# Mutational analysis of a minibinder against UreG

The target was the urease accessory protein UreG from *Cereibacter sphaeroides*. The site consisted mostly of loops, bringing the target's N-terminal segment together with aspartate-bearing loops and the region around the end of a helix near the C terminus.

Target sequence: MSHGPLRVGIGGPVGAGKTTLTEKLCAALAHRCSMAVITNDIYTREDAEALMRAQVLPAERIRGVETGGCPHTAIREDASINLAAVADLRRTFPDLDLILIESGGDNLAATFSPELADLTIYVIDTAAGQDIPRKRGPGLARSDLLVVNKIDLAPHVGVDLARLEADTQAARGQRPYVMARMRAGVGVEAIVAFLEREGGLQLLPQD

The starting design was a 69-residue minibinder that faced this site with helices 1 and 2.

Starting sequence: DPYAPINDEQFIDGVQEHTRELKADIAQLIREAIASGGAITEPILMKAIRNTILSYLRDVKKLLKRRFQ

Backbone model:
């Protein structure tokens, strides 16, 4: 249990927007703090390479971890490969403030070991629709922040947005959530505010 | 279960463990700065120490929630 930079676990199902959220947070934060990213790719380093192509963070601050067929194990029961990546990043960047750790695969369980992540963000999309309140897994109910992404798609998938938000609030209780359109940057400021408030992340002033 | 309630003794023991780790982690940061031959400057070291203390406070906060909520 080493003490150090704020470690934020980003979980959720495939297609919900985990990588888009990671990219938008890098774009918003890389000029305001010292940060790095760990991606957990199942068979290749596709997510790490996508972040490198987006040019939102220097390539040396991105670590792709290949998890094989067990991406949930790499963030839960045996986090040793991710903890090693954290330790390497801390040695390489002694001024590190923030590490984002993106889970791999279709992570419906979306829990991170407390040894690996200080805060958790769980990302779901509006396309899951009415099933979100009925599928109250640990990520939806107990993550430190829930992000409901792609709210602009609600009319196209037959989802009443006001009801979706009411059901989300009922499932969350006192735990915060953000209704978002990550690709358009809508919700990014609220997520940054969450990291400042709950994580104690200190950011350089914007100019 | 990282959210399971804890009693007074577990809470005190947990805080003592994190405090020992904080002390060791700060000592390690200082040794690394000395070994760096000036590459880790005083502002960088102080920033790393600050982040280490904030991490400790987050861990203590989690123990507080398990004991008192």

All structures and outcomes described here were computed from models of the binding interface, and none was measured. Each design was made from, and compared with, the best one so far, called the baseline. Residues belong to the binder unless assigned to the target.

## 1. I44V

The predicted consequence of I44V, in helix 2, was essentially no difference in complex formation. Isoleucine had rested against target P94 and D95, whereas the shorter valine reached only the proline. Elsewhere, P2 left target P114, Y3 gained a hydrogen bond to target D144, and K65 formed a salt bridge with target E198. These changes may have balanced out, and the mutation was not retained.

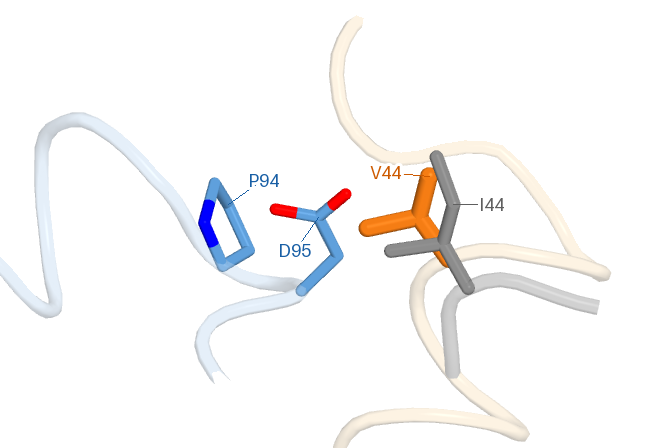
I44V beside target P94 and D95, with the old side chain in gray, the new one in orange and target residues in blue. Each close-up shows one of several predicted models, with close polar atoms joined by dashes; the description keeps to bonds found in a majority of the models.

## 2. E21M

Benchmarked against the baseline, the helix 1 variant E21M ranked about equally for predicted binding. Glutamate had lain against target M1, while methionine lay against target S2 and H3, and H18 gained a hydrogen bond to that histidine. Shifting contact along the target's N terminus apparently brought no net benefit, so the baseline stood.

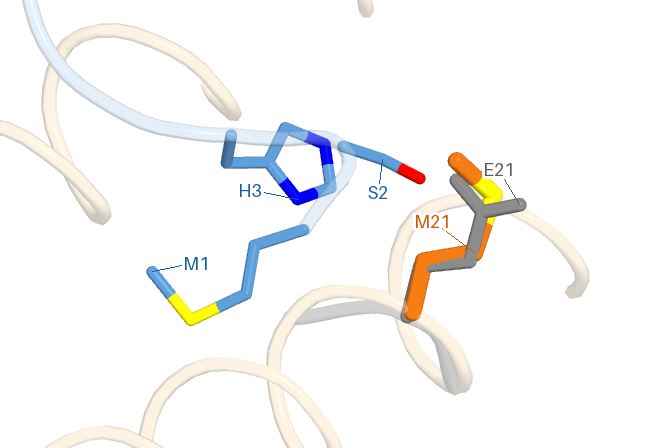
E21M with target M1, S2 and H3.

## 3. E17A

For the E17A variant, also in helix 1, modelled binding probably persisted unchanged. Neither glutamate nor alanine made lasting contact with the target, which suggested that this side chain contributed little to the interface. Some contacts shifted elsewhere, and the mutation was not carried forward.

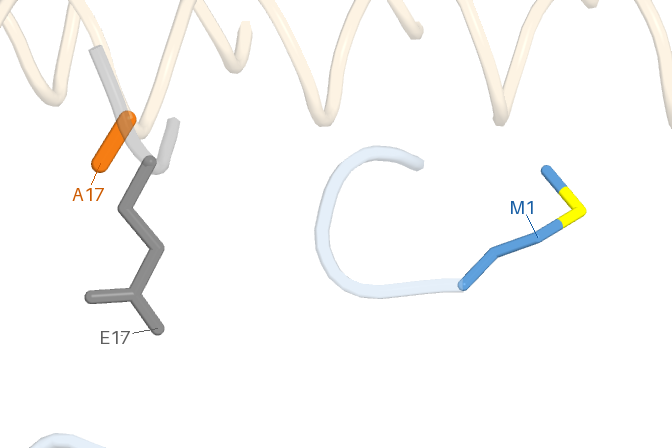
E17A with target M1.

## 4. P2M/R50Y

Scoring of P2M/R50Y placed its predicted binding far below the baseline. P2, in the binder's opening loop, had touched target P114, and R50 in helix 2 had lain along target Q202 and hydrogen-bonded to it. The variant could not be placed reliably on the target, so its contacts offered no explanation. This design alone could not separate the two mutations, and both were discarded.

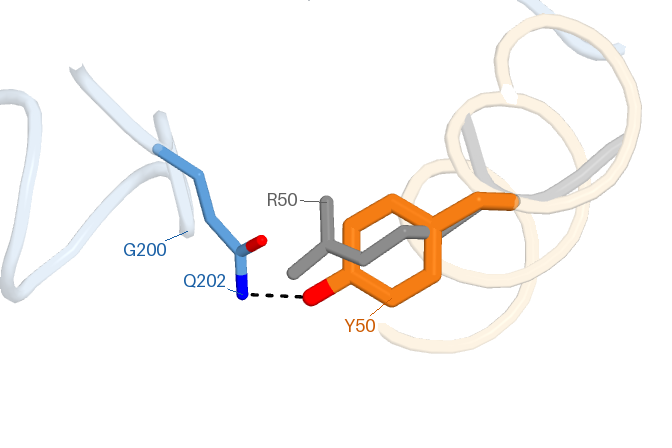
R50Y with target G200 and Q202.

## 5. S55D

S55D, in helix 2, led to a large predicted loss in complex formation. Serine had fitted against target H3 and G4 and hydrogen-bonded to the glycine's backbone. With aspartate, no dependable binding arrangement emerged. A larger, charged side chain was plausibly hard to accommodate so close to the target's main chain, and the baseline was kept.

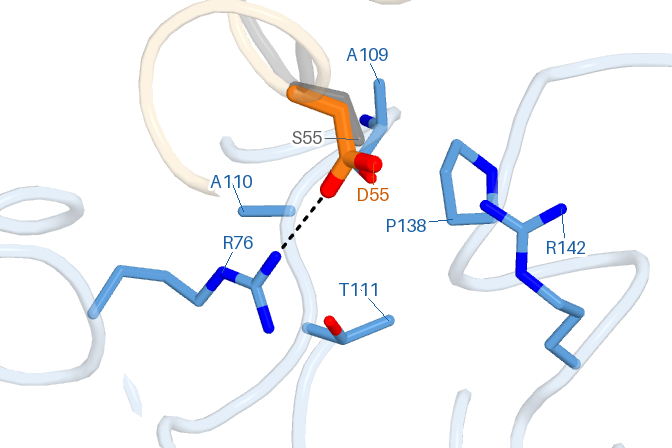
S55D, with the old binder superimposed on the new pose, and target R76, A109, A110, T111, P138 and R142.

## 6. E21K/R58N

Compared with the baseline, E21K/R58N ranked far lower for predicted binding and was dropped. E21 had touched target M1. R58, in helix 2, had formed a salt bridge with target D118, contacted target L6 and G199, and hydrogen-bonded to the latter's backbone. The variant's position on the target was uncertain. A short, neutral asparagine seemed unlikely to replace arginine's reach and charge, although the charge reversal at position 21 may also have contributed.

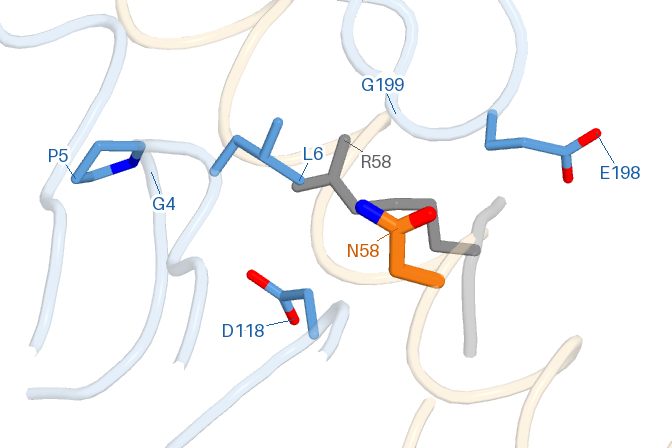
R58N with target G4, P5, L6, D118, E198 and G199.

## 7. N51S/R58Y

For N51S/R58Y, both in helix 2, binding was predicted to deteriorate sharply. N51 had hydrogen-bonded to target D97 and the backbone of target L96, while R58 had linked target L6, D118 and G199. No trustworthy model of the new complex was obtained. Serine may have been too short, or tyrosine unsuited to a site beside an aspartate, but neither mutation was isolated. Neither was kept.

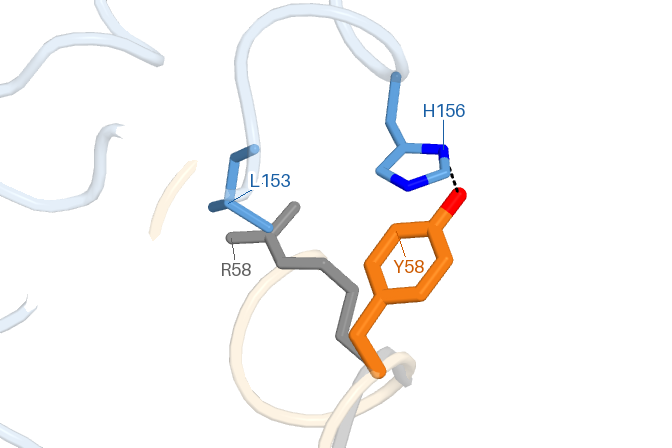
R58Y, with the old binder superimposed on the new pose, and target L153 and H156.

## 8. E21K/L29N

Scoring put the helix 1 pair E21K/L29N far below the baseline for expected binding, and it was rejected. E21 had contacted target M1, whereas L29 had no stable partner on the target. The variant had no well-defined placement, leaving the cause unresolved. A polar asparagine may have disturbed the binder's own hydrophobic packing, though E21K had also been present in the large loss of design 6.

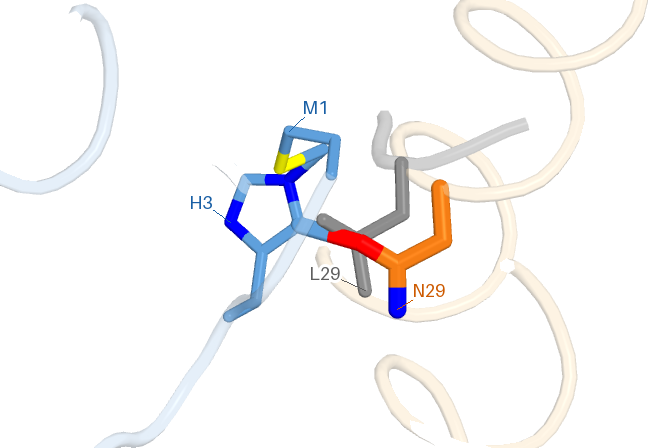
L29N with target M1 and H3.

## 9. R50Y

On its own, R50Y produced a slight predicted loss in complex formation and was not retained. Tyrosine still lay against target Q202 but lacked arginine's hydrogen bond to it, which may explain the small cost. The much larger loss in design 4 therefore probably involved P2M, alone or in combination with R50Y.

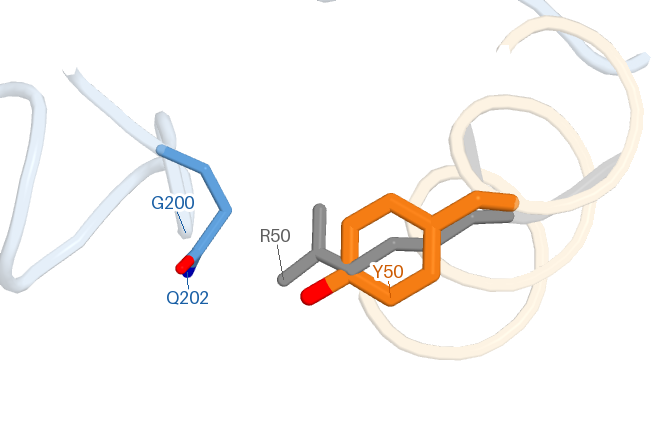
R50Y beside target G200 and Q202.

## 10. H18E/Y56F

Benchmarked against the baseline, H18E/Y56F ranked higher for predicted binding. In helix 1, H18 had rested on target M1, and its replacement hydrogen-bonded to target H3, a pairing that suits a carboxylate and an imidazole. In helix 2, tyrosine had packed against the same target histidine, which phenylalanine only grazed. The new hydrogen bond was a plausible source of the gain, but removal of the tyrosine hydroxyl could also have mattered. Both mutations entered the baseline.

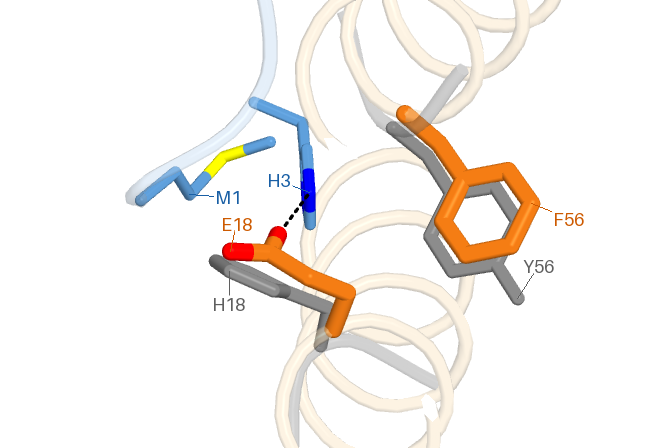
H18E/Y56F with target M1 and H3.

## 11. L29F

For the L29F variant, in helix 1, modelled binding probably deteriorated. In the new baseline L29 touched target M1, and phenylalanine did likewise. Contacts were even gained elsewhere, including a salt bridge from K62 to target D118, so the interface did not explain the loss. The aromatic ring may have fitted the binder's own packing less well, and leucine was kept.

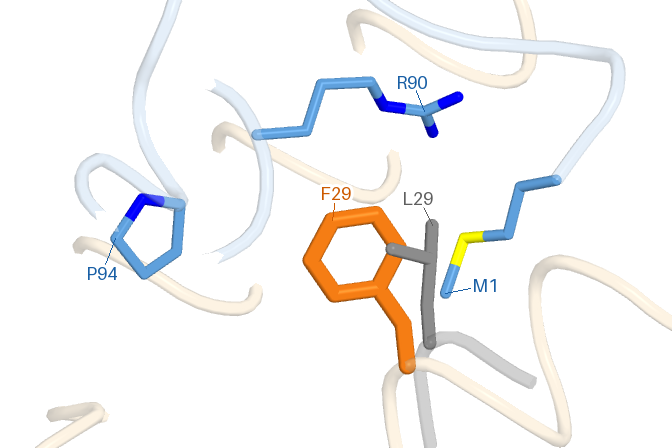
L29F with target M1, R90 and P94.

## 12. D25Y

Scoring of D25Y, in helix 1, placed it below the baseline for predicted binding. Aspartate had touched target M1 and hydrogen-bonded to the backbone and side chains of target S2 and H3. Tyrosine instead leaned on target H3 and R90, hydrogen-bonding to the arginine. E18 also lost its bond to target H3, and S55 its hold on target G4. The new contacts apparently could not replace the polar network around the compact aspartate, which was retained.

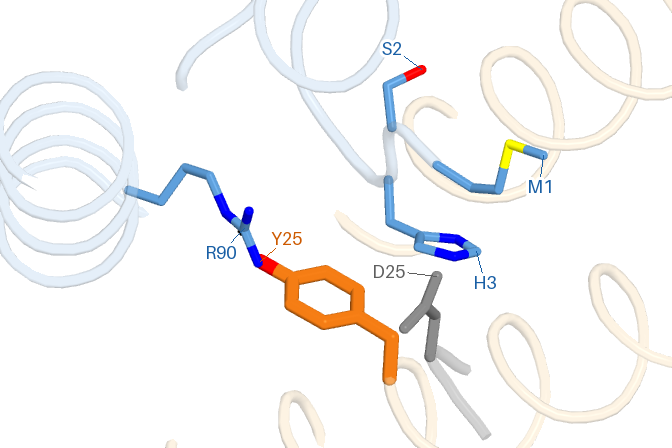
D25Y with target M1, S2, H3 and R90.

## 13. D59K

The computed consequence of D59K, in helix 2, was a slight gain in complex formation. Aspartate had hydrogen-bonded to target H3 but sat near the similarly charged target D118. Lysine lay along target H3 and bonded to the backbone of target S2, although it approached the positive target R7. Trading one repulsion for another may explain why the benefit was small. D59K joined the baseline.

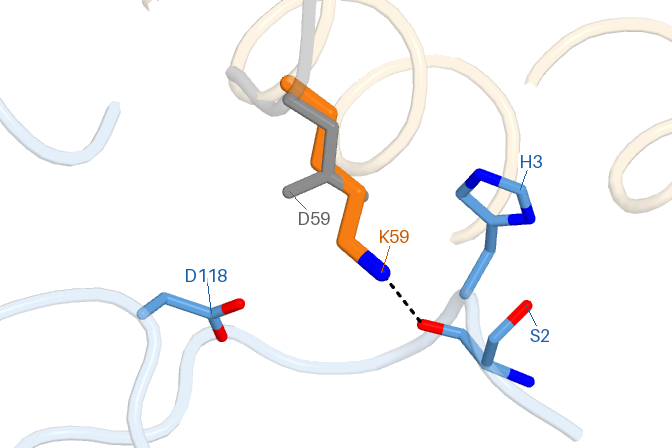
D59K with target S2, H3 and D118.

## 14. E21L/S55G

Set against the baseline, E21L/S55G ranked higher for predicted binding. Leucine replaced glutamate's hydrogen bond to target S2 with a packing contact. Glycine gave up serine's bond to the backbone of target G4 and only brushed target H3 and G4. Meanwhile, D25 settled against target S2 and F56 against target H3, while K59 lost its contacts with both.

Removing the side chain at position 55 may have let the target's N terminus sit more snugly, consistent with the poor result for the larger aspartate. Leucine's contribution could not be separated, however, and both mutations were carried forward.

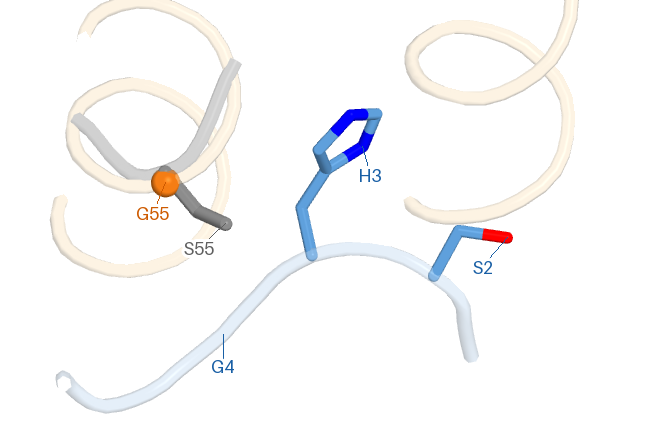
S55G with target S2, H3 and G4.

## 15. F56N/K61N

For F56N/K61N, both in helix 2, binding was expected to deteriorate. N56 still touched target H3, but N61 lost lysine's salt bridge to target E198 and found no lasting partner. D25 also stopped packing against target S2, and R50 lost its hydrogen bond to target Q202. Loss of the charge, the aromatic surface or both could have been responsible, and the baseline stood.

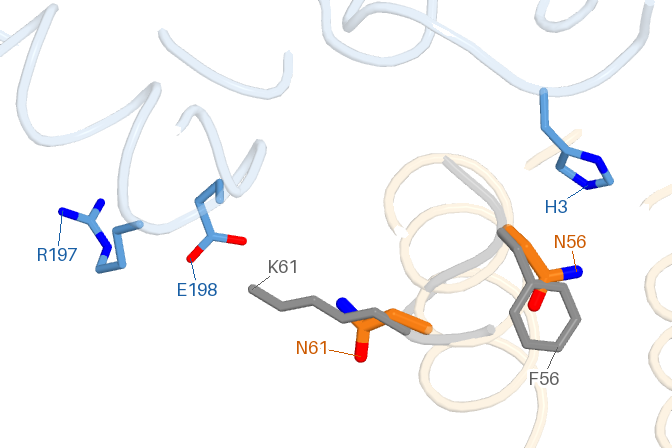
F56N/K61N with target H3, R197 and E198.

## The resulting design and the preferences of the site

The best design was design 14, which carried H18E/E21L/S55G/Y56F/D59K. Its predicted binding ranked far above that of the starting design, and its interface was modelled with confidence.

Final sequence: DPYAPINDEQFIDGVQEETRLLKADIAQLIREAIASGGAITEPILMKAIRNTILGFLRKVKKLLKRRFQ

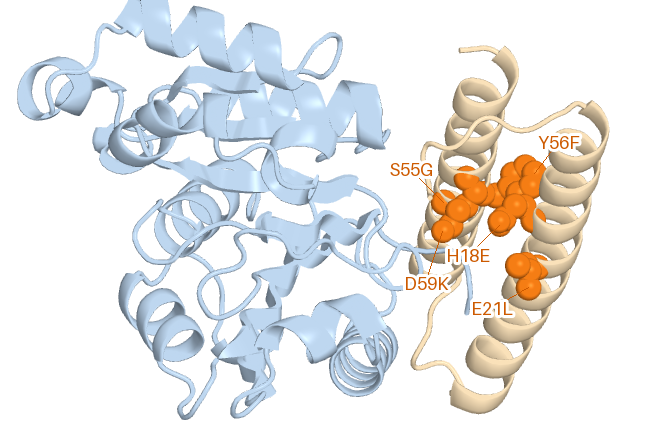
The whole final complex, with the target in pale blue, the binder in pale orange and side chains that differ from the start as orange spheres.

At the target's N terminus, the predictions favored carboxylates at positions 18 and 25 to hydrogen-bond with target H3, with D25 also holding the adjacent backbone. Around them they favored leucine at 21 and 29, phenylalanine at 56 and minimal bulk at 55, although the gains at 18, 21, 55 and 56 were seen only in pairs.

Along the target's acidic residues, the models favored a positively charged, hydrogen-bonding helix 2. K47 and N51 engaged target D97 and the neighboring backbone, K61 and K65 paired with target E198, and K62 bonded to the backbone of target D118. The long arginines at 50 and 58 reached target Q202 and the backbone of target G4 and G199, respectively. Lysine was slightly preferred to aspartate at 59, while positions 17 and 44 tolerated smaller side chains.

The predictions argued most directly against aspartate at 55 and aromatic replacements at 25 and 29, and mildly against tyrosine at 50. On the less certain evidence of paired mutations, they also disfavored lysine at 21, asparagine at 29 or 56, and replacement of P2, N51, R58 or K61.